Binding a strand edge and its neighboring helix on an SDR oxidoreductase

The chemical problem at this site was to satisfy two kinds of surface at once. The edge of a beta strand offered backbone groups in need of hydrogen-bond partners, while the helices beside it offered largely nonpolar side chains, with charged residues around the rim. The target was a cyanobacterial NAD(P)-dependent oxidoreductase of the SDR family, possibly just one domain of it, and the binder was a 68-residue miniprotein. Every structure and outcome here is a model's prediction, untested by experiment.

Target sequence: MKKVIVITGISRGLGRAMTDEFIRLGHTIIGCACSASAVEKLTNQYGNSHQFTCVNVADEKSVREWAAKTLGNYSTPDLLINNAAIINQPRSVWEVNSEEFSQLIDINIKGVANVMRHFLPLLETYDYLENS

Starting binder: MELLVTIYTKDGDEYFFYADKDTVIAVNANNGEIYELSNPDDEFDDSDIASYLYDILFDEDRKPKEKR

Predicted structure:
Amino acid sequence: MKKVIVITGISRGLGRAMTDEFIRLGHTIIGCACSASAVEKLTNQYGNSHQFTCVNVADEKSVREWAAKTLGNYSTPDLLINNAAIINQPRSVWEVNSEEFSQLIDINIKGVANVMRHFLPLLETYDYLENS
Amino acid sequence: MELLVTIYTKDGDEYFFYADKDTVIAVNANNGEIYELSNPDDEFDDSDIASYLYDILFDEDRKPKEKR
């Protein structure tokens, strides 16, 4: 049965592999990546049956707008897959400057929270949470 | 072993997927069910992990039958 699947981080790696595989199996993908060129390529490859949006998950306003667009265009999502995390390579903590560390927190912590805040209420079984 | 993805379903289930070079583990946080796929001969690539993730989410043949 065709599902509507939200995936973050679709331009490469596991996120891209999930996107390709689930589309091949007949599902609808609502995905984001922070590279406009990657989003453009995916849109050209798979067409308008899916939604690919350039979103930086650390930017809460961008995520909110993405969720609003999705709600207007698609039925309630069946799955939410959080994949847009940056895995910190093993390095001494003193080798990670303040700006680099701030970016890691923004993506791995704030980004996940932003996606949860705006997309999780769209799933039908989430109706016991009144506020969004 | 590294956390790969978290998944939330409309039925309210939450899955955590972890992997290292030759093992993928999925945990259903709601009921504690654990799914394991090991390949001692070779490392999993992203396509392998995506396929296994799909099987856990949509194919009952891959789910363990745990009593809750």

At the start, the binder's first strand paired with the target's edge, with binder T6, Y8 and K10 making backbone hydrogen bonds to target N82, L80 and D78, respectively. The binder's first helix lay along the target helix running from L14 to L25. A script chose the binder mutations, and each design was built on the running best and compared with it.

Design 1. T6S/T9R/A50V seemed to do little to predicted binding, and the running best stood. On the binder's strand, S6 kept the backbone bond to target N82, and R9 lay against target L79 as threonine had. In the helix, V50 retained alanine's contacts with target A17 and M18 and also reached E21 and F22. Touching more of the target brought no evident reward.

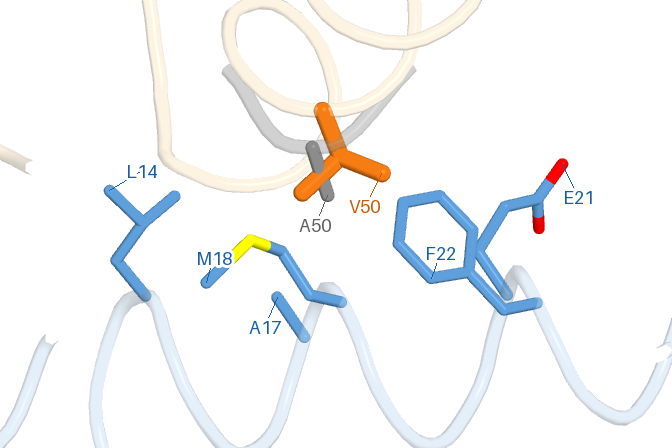
Binder A50V beside target L14, A17, M18, E21 and F22, with the old side chain in gray, the new one in orange and the target's residues in blue. Throughout, dashed lines are the polar contacts of just the one model drawn; only those that persist from model to model count as bonds in the text.

Design 2. The short version for Y8R/K10E/Y54F: worse predicted binding. Binder R8 kept its backbone bond and its contact with target L120, but lost tyrosine's side-chain packing against target L80 and M116. In the following loop, K10E replaced a salt bridge to target D78 with two negative charges close together. Binder F54 still met target F22, L25 and H27, but had no hydroxyl to hydrogen-bond with H27. Any of these losses could have contributed.

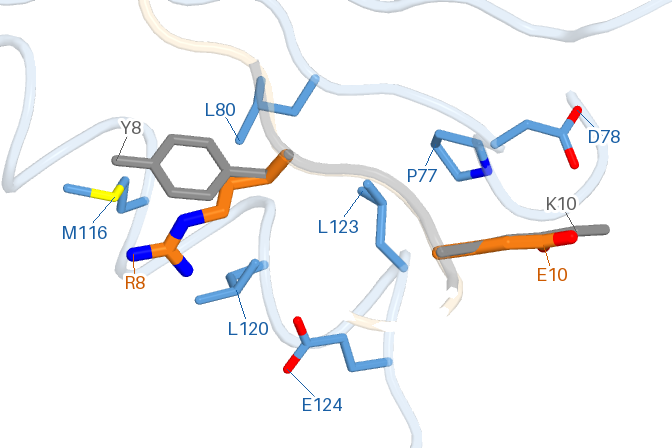
Binder Y8R and K10E with target P77, D78, L80, M116, L120, L123 and E124.

Design 3. V5Y/D11H strongly disfavored binding to the target in the model. Binder V5, on the pairing strand, had rested against target I81 and N83; tyrosine gave up I81 and reached target L14. Loop residue 11, previously without a steady contact, only grazed target T125 as histidine. A large ring may have fitted poorly where the compact valine sat, although the mutations were not separated.

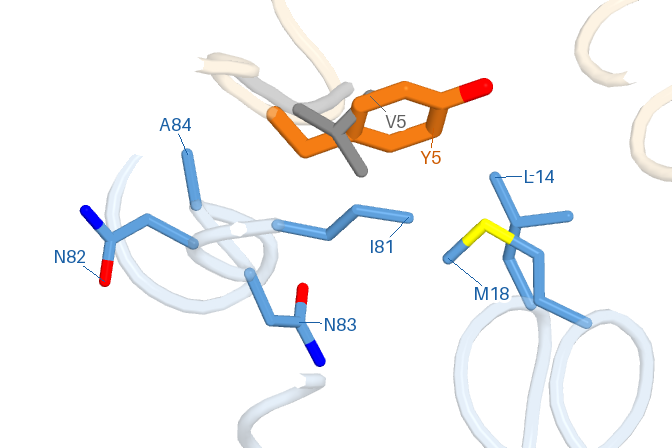
Binder V5Y with target L14, M18, I81, N82, N83 and A84.

Design 4. D46N/L53E seemed to hurt predicted binding badly. Both positions were in the binder's helix, where D46 had met target G13 and L14, and L53 had met target M18. The model could not place this variant with confidence, so there were no new contacts to read. One plausible cost was putting a carboxylate, which prefers water, against a nonpolar surface.

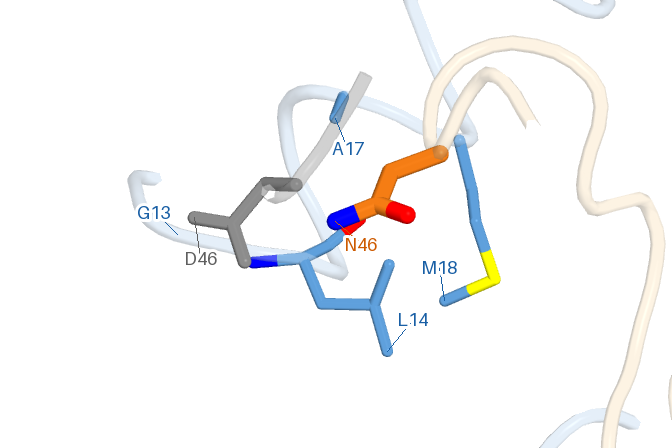
Binder D46N, with the variant laid onto the earlier design's pose, near target G13, L14, A17 and M18.

Design 5. For L3I/G12I/D46E, the short version was weaker predicted binding. Binder E46 met target G13 and L14 just as aspartate had, and I12, in the second strand, stayed off the interface. Binder I3 and F17 picked up target L14, while binder L4 lost it and V5 lost target I81. This reshuffling suggested that the first strand had settled less favorably.

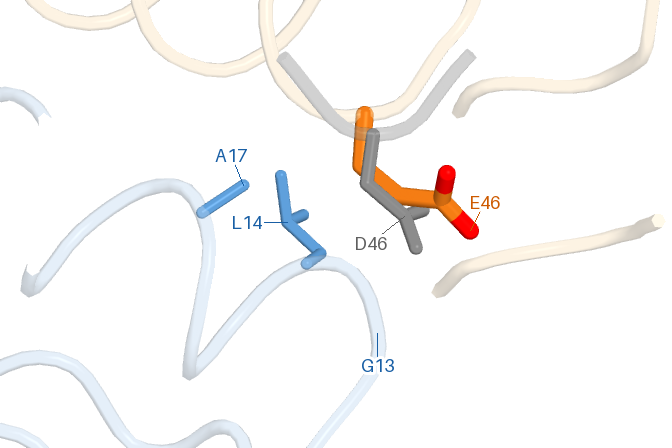
Binder D46E beside target G13, L14 and A17.

Design 6. D42K/L53I was predicted to favor binding, and this design became the running best. Binder loop position 42 had no steady target contact with either charge. In the helix, L53 had touched target M18, whereas I53 touched target L14. Isoleucine kept the position nonpolar, and its branching may have suited that surface, but an indirect effect of the charge reversal was also possible. Both mutations were carried forward.

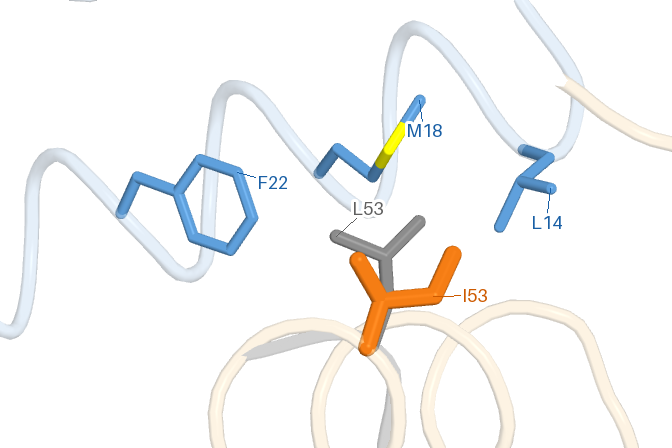
Binder L53I with target L14, M18 and F22.

Design 7. L4D/V5F/D46N seemed to hurt binding in the prediction. Replacing the binder's L4 with aspartate removed its nonpolar contact with target L14. Next along the strand, F5 reached L14 but abandoned valine's partners, target I81 and N83. Binder N46 preserved the contacts with target G13 and L14, so the visible disruption lay on the strand.

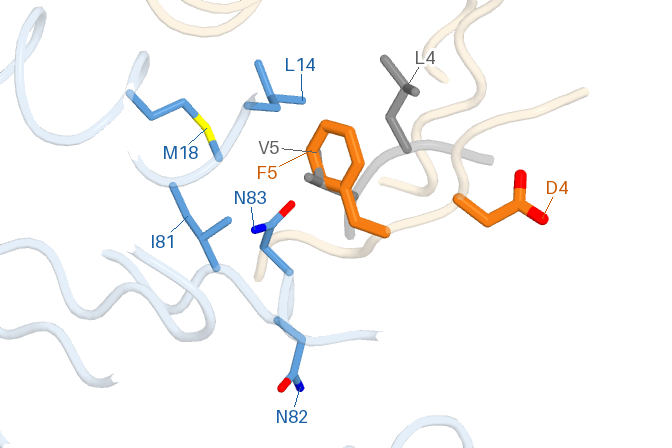
Binder V5F and L4D with target L14, M18, I81, N82 and N83.

Design 8. The verdict on I7L/L57D was likely worse binding. On the binder's strand, L7 kept isoleucine's contact with target I81 and added L79. In the helix, L57 had only brushed target L79; aspartate lay against it and formed a salt bridge with target K3. The added contacts did not explain the decline, though the ion pair may not have repaid the cost of shielding a charge from water.

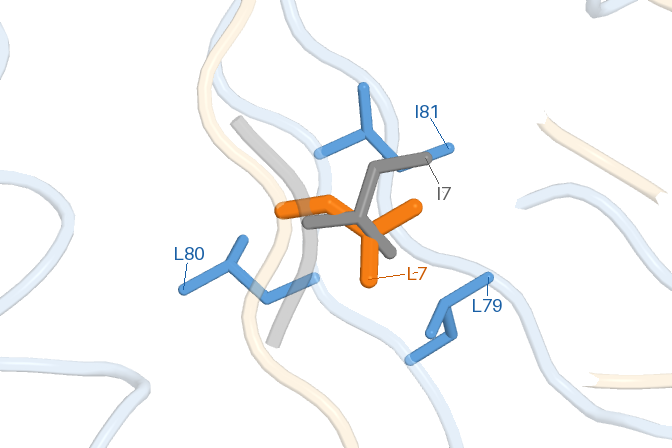
Binder I7L against target L79, L80 and I81.

Design 9. Y8N/A29K/P64K favored binding in the model, and all three mutations entered the new running best. Binder N8 kept the backbone bond to target L80 and still touched target M116 and L120, losing only tyrosine's packing against L80. Binder L57 settled against target L79. Neither new lysine, in a loop and the second helix, made a steady target contact. The source of the gain was unclear, but position 8 evidently did not require an aromatic ring.

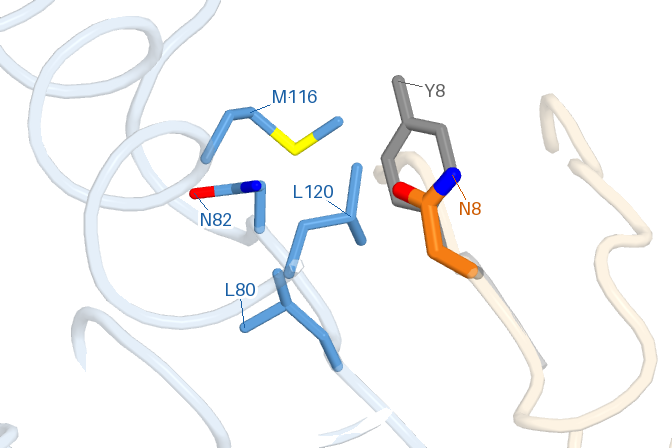
Binder Y8N with target L80, N82, M116 and L120.

Design 10. E2S/I7F appeared to do serious harm to predicted binding. Binder position 2 merely traded a glancing contact with target N88 for one with I87. Binder F7 extended beyond target I81 to M18 and L79. Around it, binder L3 took over target L14 from L4, V5 lost target I81, and N8 lost target M116. The ring may have made room for itself at the expense of its neighbors.

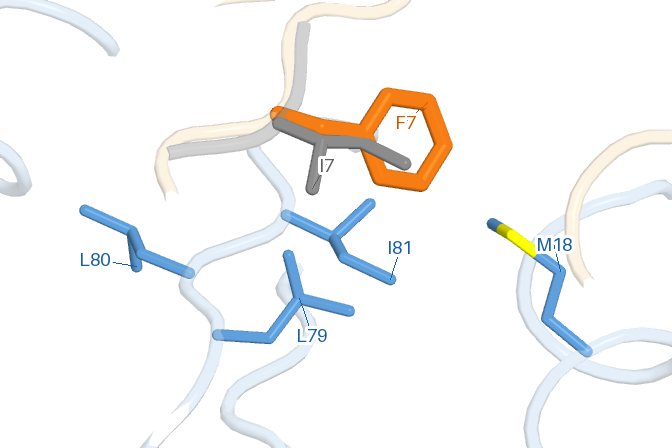
Binder I7F with target M18, L79, L80 and I81.

Design 11. In short, L3Y/T9I/A50L meant weaker predicted binding. Binder Y3 exchanged a faint contact with target I86 for a hydrogen bond to the backbone of target N82, and I9 stayed against target L79. Binder L50 kept target M18 and gained E21 and F22, but left A17. The binder's K10–D11 loop made new contacts with target L123 and T125. However, the salt bridge to target D78 disappeared, binder N8 lost target M116, and binder D46 lost target G13. The new interactions apparently did not compensate.

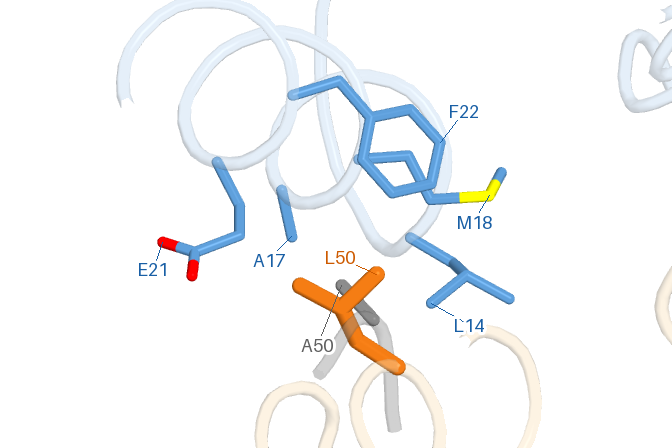
Binder A50L beside target L14, A17, M18, E21 and F22.

Design 12. T9D/V27I was computed to disfavor binding. Binder T9 had rested on target L79, whereas aspartate only skimmed target D78, L79 and L123, and binder L57 also lost L79. Position 27, in the binder's third strand, remained away from the target. A short, negative side chain was plausibly a poor match for leucines bordered by another aspartate.

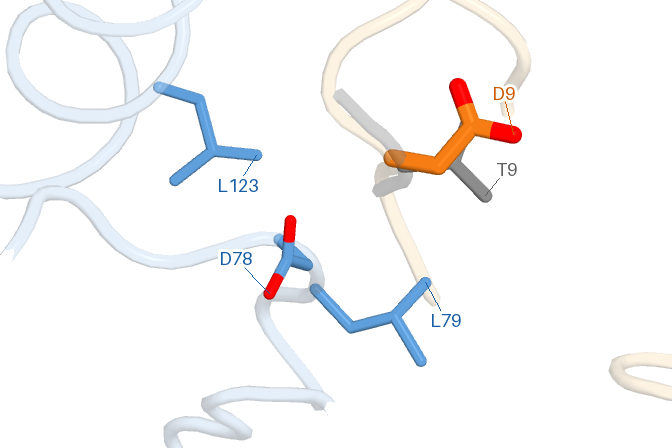
Binder T9D near target D78, L79 and L123.

Design 13. V5F/T9D/Y54H seemed to hurt predicted binding severely. Binder F5 kept target I81 but exchanged N83 for L14, and D9 again made only fleeting contacts. Binder H54 still met target F22 and L25 and hydrogen-bonded to H27, though it no longer nestled against that ring. Binder A50 gained target E21, while binder L4 lost target L14 and N8 lost target M116. The losses were spread along the pairing strand.

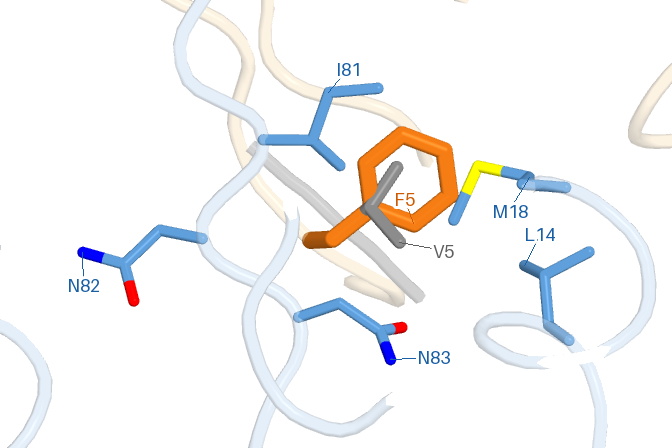
Binder V5F with target L14, M18, I81, N82 and N83.

Design 14. The short version for V5F/K21P/I56V: much worse predicted binding. Here binder F5 retained target I81 and N83 and added L14, while N8 lost target M116. Neither binder loop position 21 nor helix position 56 touched the target steadily, before or after. The contacts explained little of so large a drop, and effects on the binder's own fold remained possible.

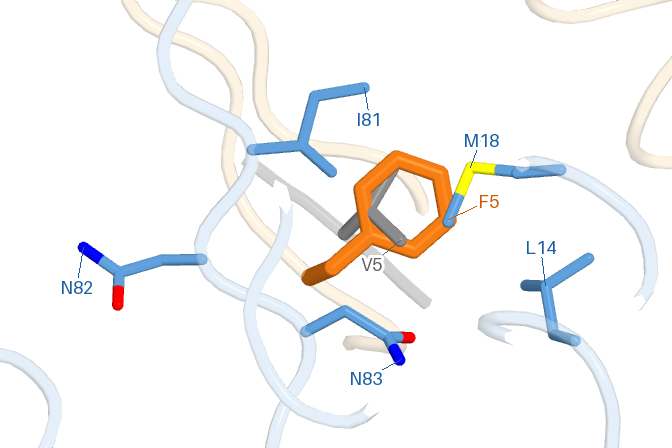
Binder V5F among target L14, M18, I81, N82 and N83.

Design 15. V5F/I25L weighed heavily against binding in the model. Binder L25, in the third strand, stayed off the interface as isoleucine had. Binder F5 added target L14 and M18 to valine's contacts, and binder K10 reached target D127. In the binder's helix, I53 lost target L14 and A50 shifted from target A17 toward E21. The ring may have intruded on surface that the helix already used.

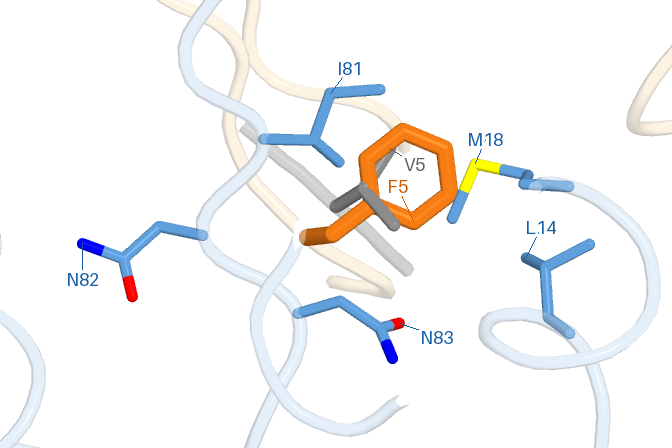
Binder V5F beside target L14, M18, I81, N82 and N83.

Design 16. V5F/Y54H seemed to hurt predicted binding. Again binder F5 added target L14 and M18, and binder I53 lost L14. Binder H54 kept the hydrogen bond to target H27 without tyrosine's close packing there. This was design 13 without T9D, and its decline was smaller, supporting a separate cost for aspartate at position 9.

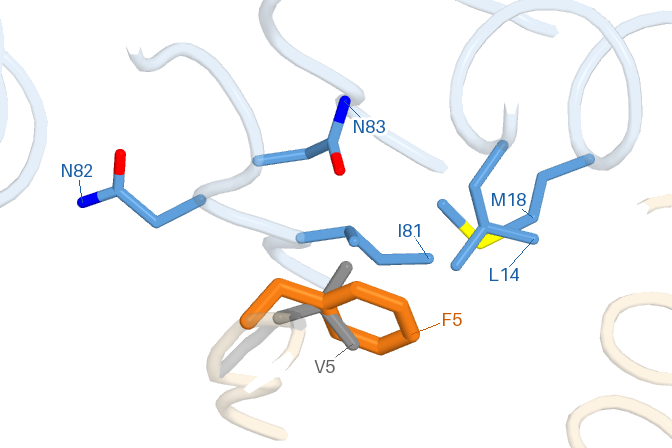
Binder V5F shown with target L14, M18, I81, N82 and N83.

Design 17. For L3N/D46S/F58E, the summary was likely worse binding. Binder F58 had covered target K3, I5 and L79, but glutamate only brushed K3. Binder S46 loosened aspartate's contact with target G13 and L14. Binder N3 moved from the fringe of target I86 onto L14, while binder L4, V5 and N8 lost target L14, I81 and M116, respectively. Binder T6 gained target M116, S51 hydrogen-bonded to target E21, and D61 formed a salt bridge with target K3. These additions apparently could not replace the lost packing.

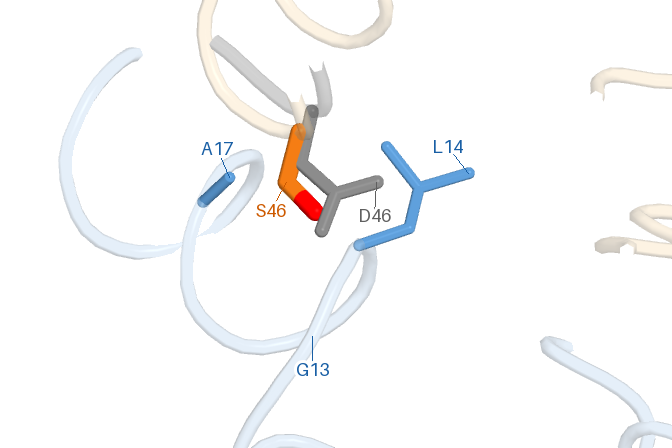
Binder D46S near target G13, L14 and A17.

The overall best was design 9, carrying Y8N/A29K/D42K/L53I/P64K. Its predicted binding was far better than that of the starting binder, and its interface was modelled with confidence.

Final binder: MELLVTINTKDGDEYFFYADKDTVIAVNKNNGEIYELSNPDKEFDDSDIASYIYDILFDEDRKKKEKR

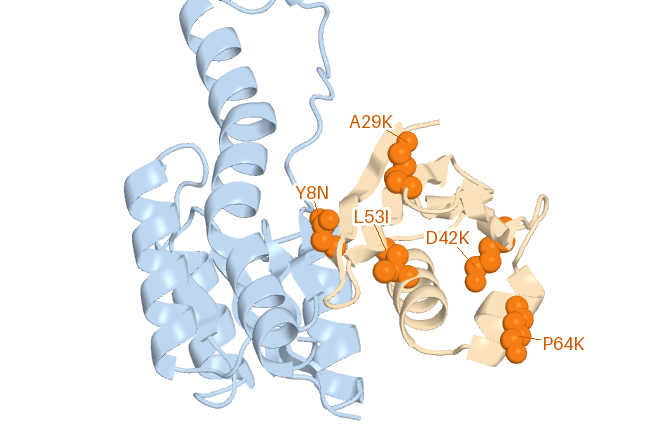
The whole final complex, with the target in pale blue, the binder in pale orange and the side chains that differ from the start as orange spheres.

What, then, did this target want? The predictions favored a strand paired through the backbone of binder positions 6, 8 and 10 with target N82, L80 and D78. They favored aliphatic side chains along it, with binder L4 against target L14 and the compact V5 and I7 against target I81. Asparagine sufficed at binder position 8, and T9 covered target L79. Binder K10 supplied a positive charge for target D78 and, in the final model, also hydrogen-bonded to target T76 and lay against Y126.

On the binder's helix, the predictions favored D46 beside target G13 and L14, a small residue at 50, and nonpolar I49, I53 and L57 over the patch formed by target L14, M18 and L79. Aromatic residues completed the surface, with binder Y54 meeting target F22, L25 and H27, and binder F58 covering target K3, I5 and L79.

Designs fared worse in the model when they put aromatic rings at binder positions 5 or 7, or acids at 4, 9, 10, 53, 57 or 58. Since mutations came in groups, these were trends rather than individual verdicts. Overall, the predictions favored keeping the strand pairing and its close nonpolar fit over reaching for extra contacts.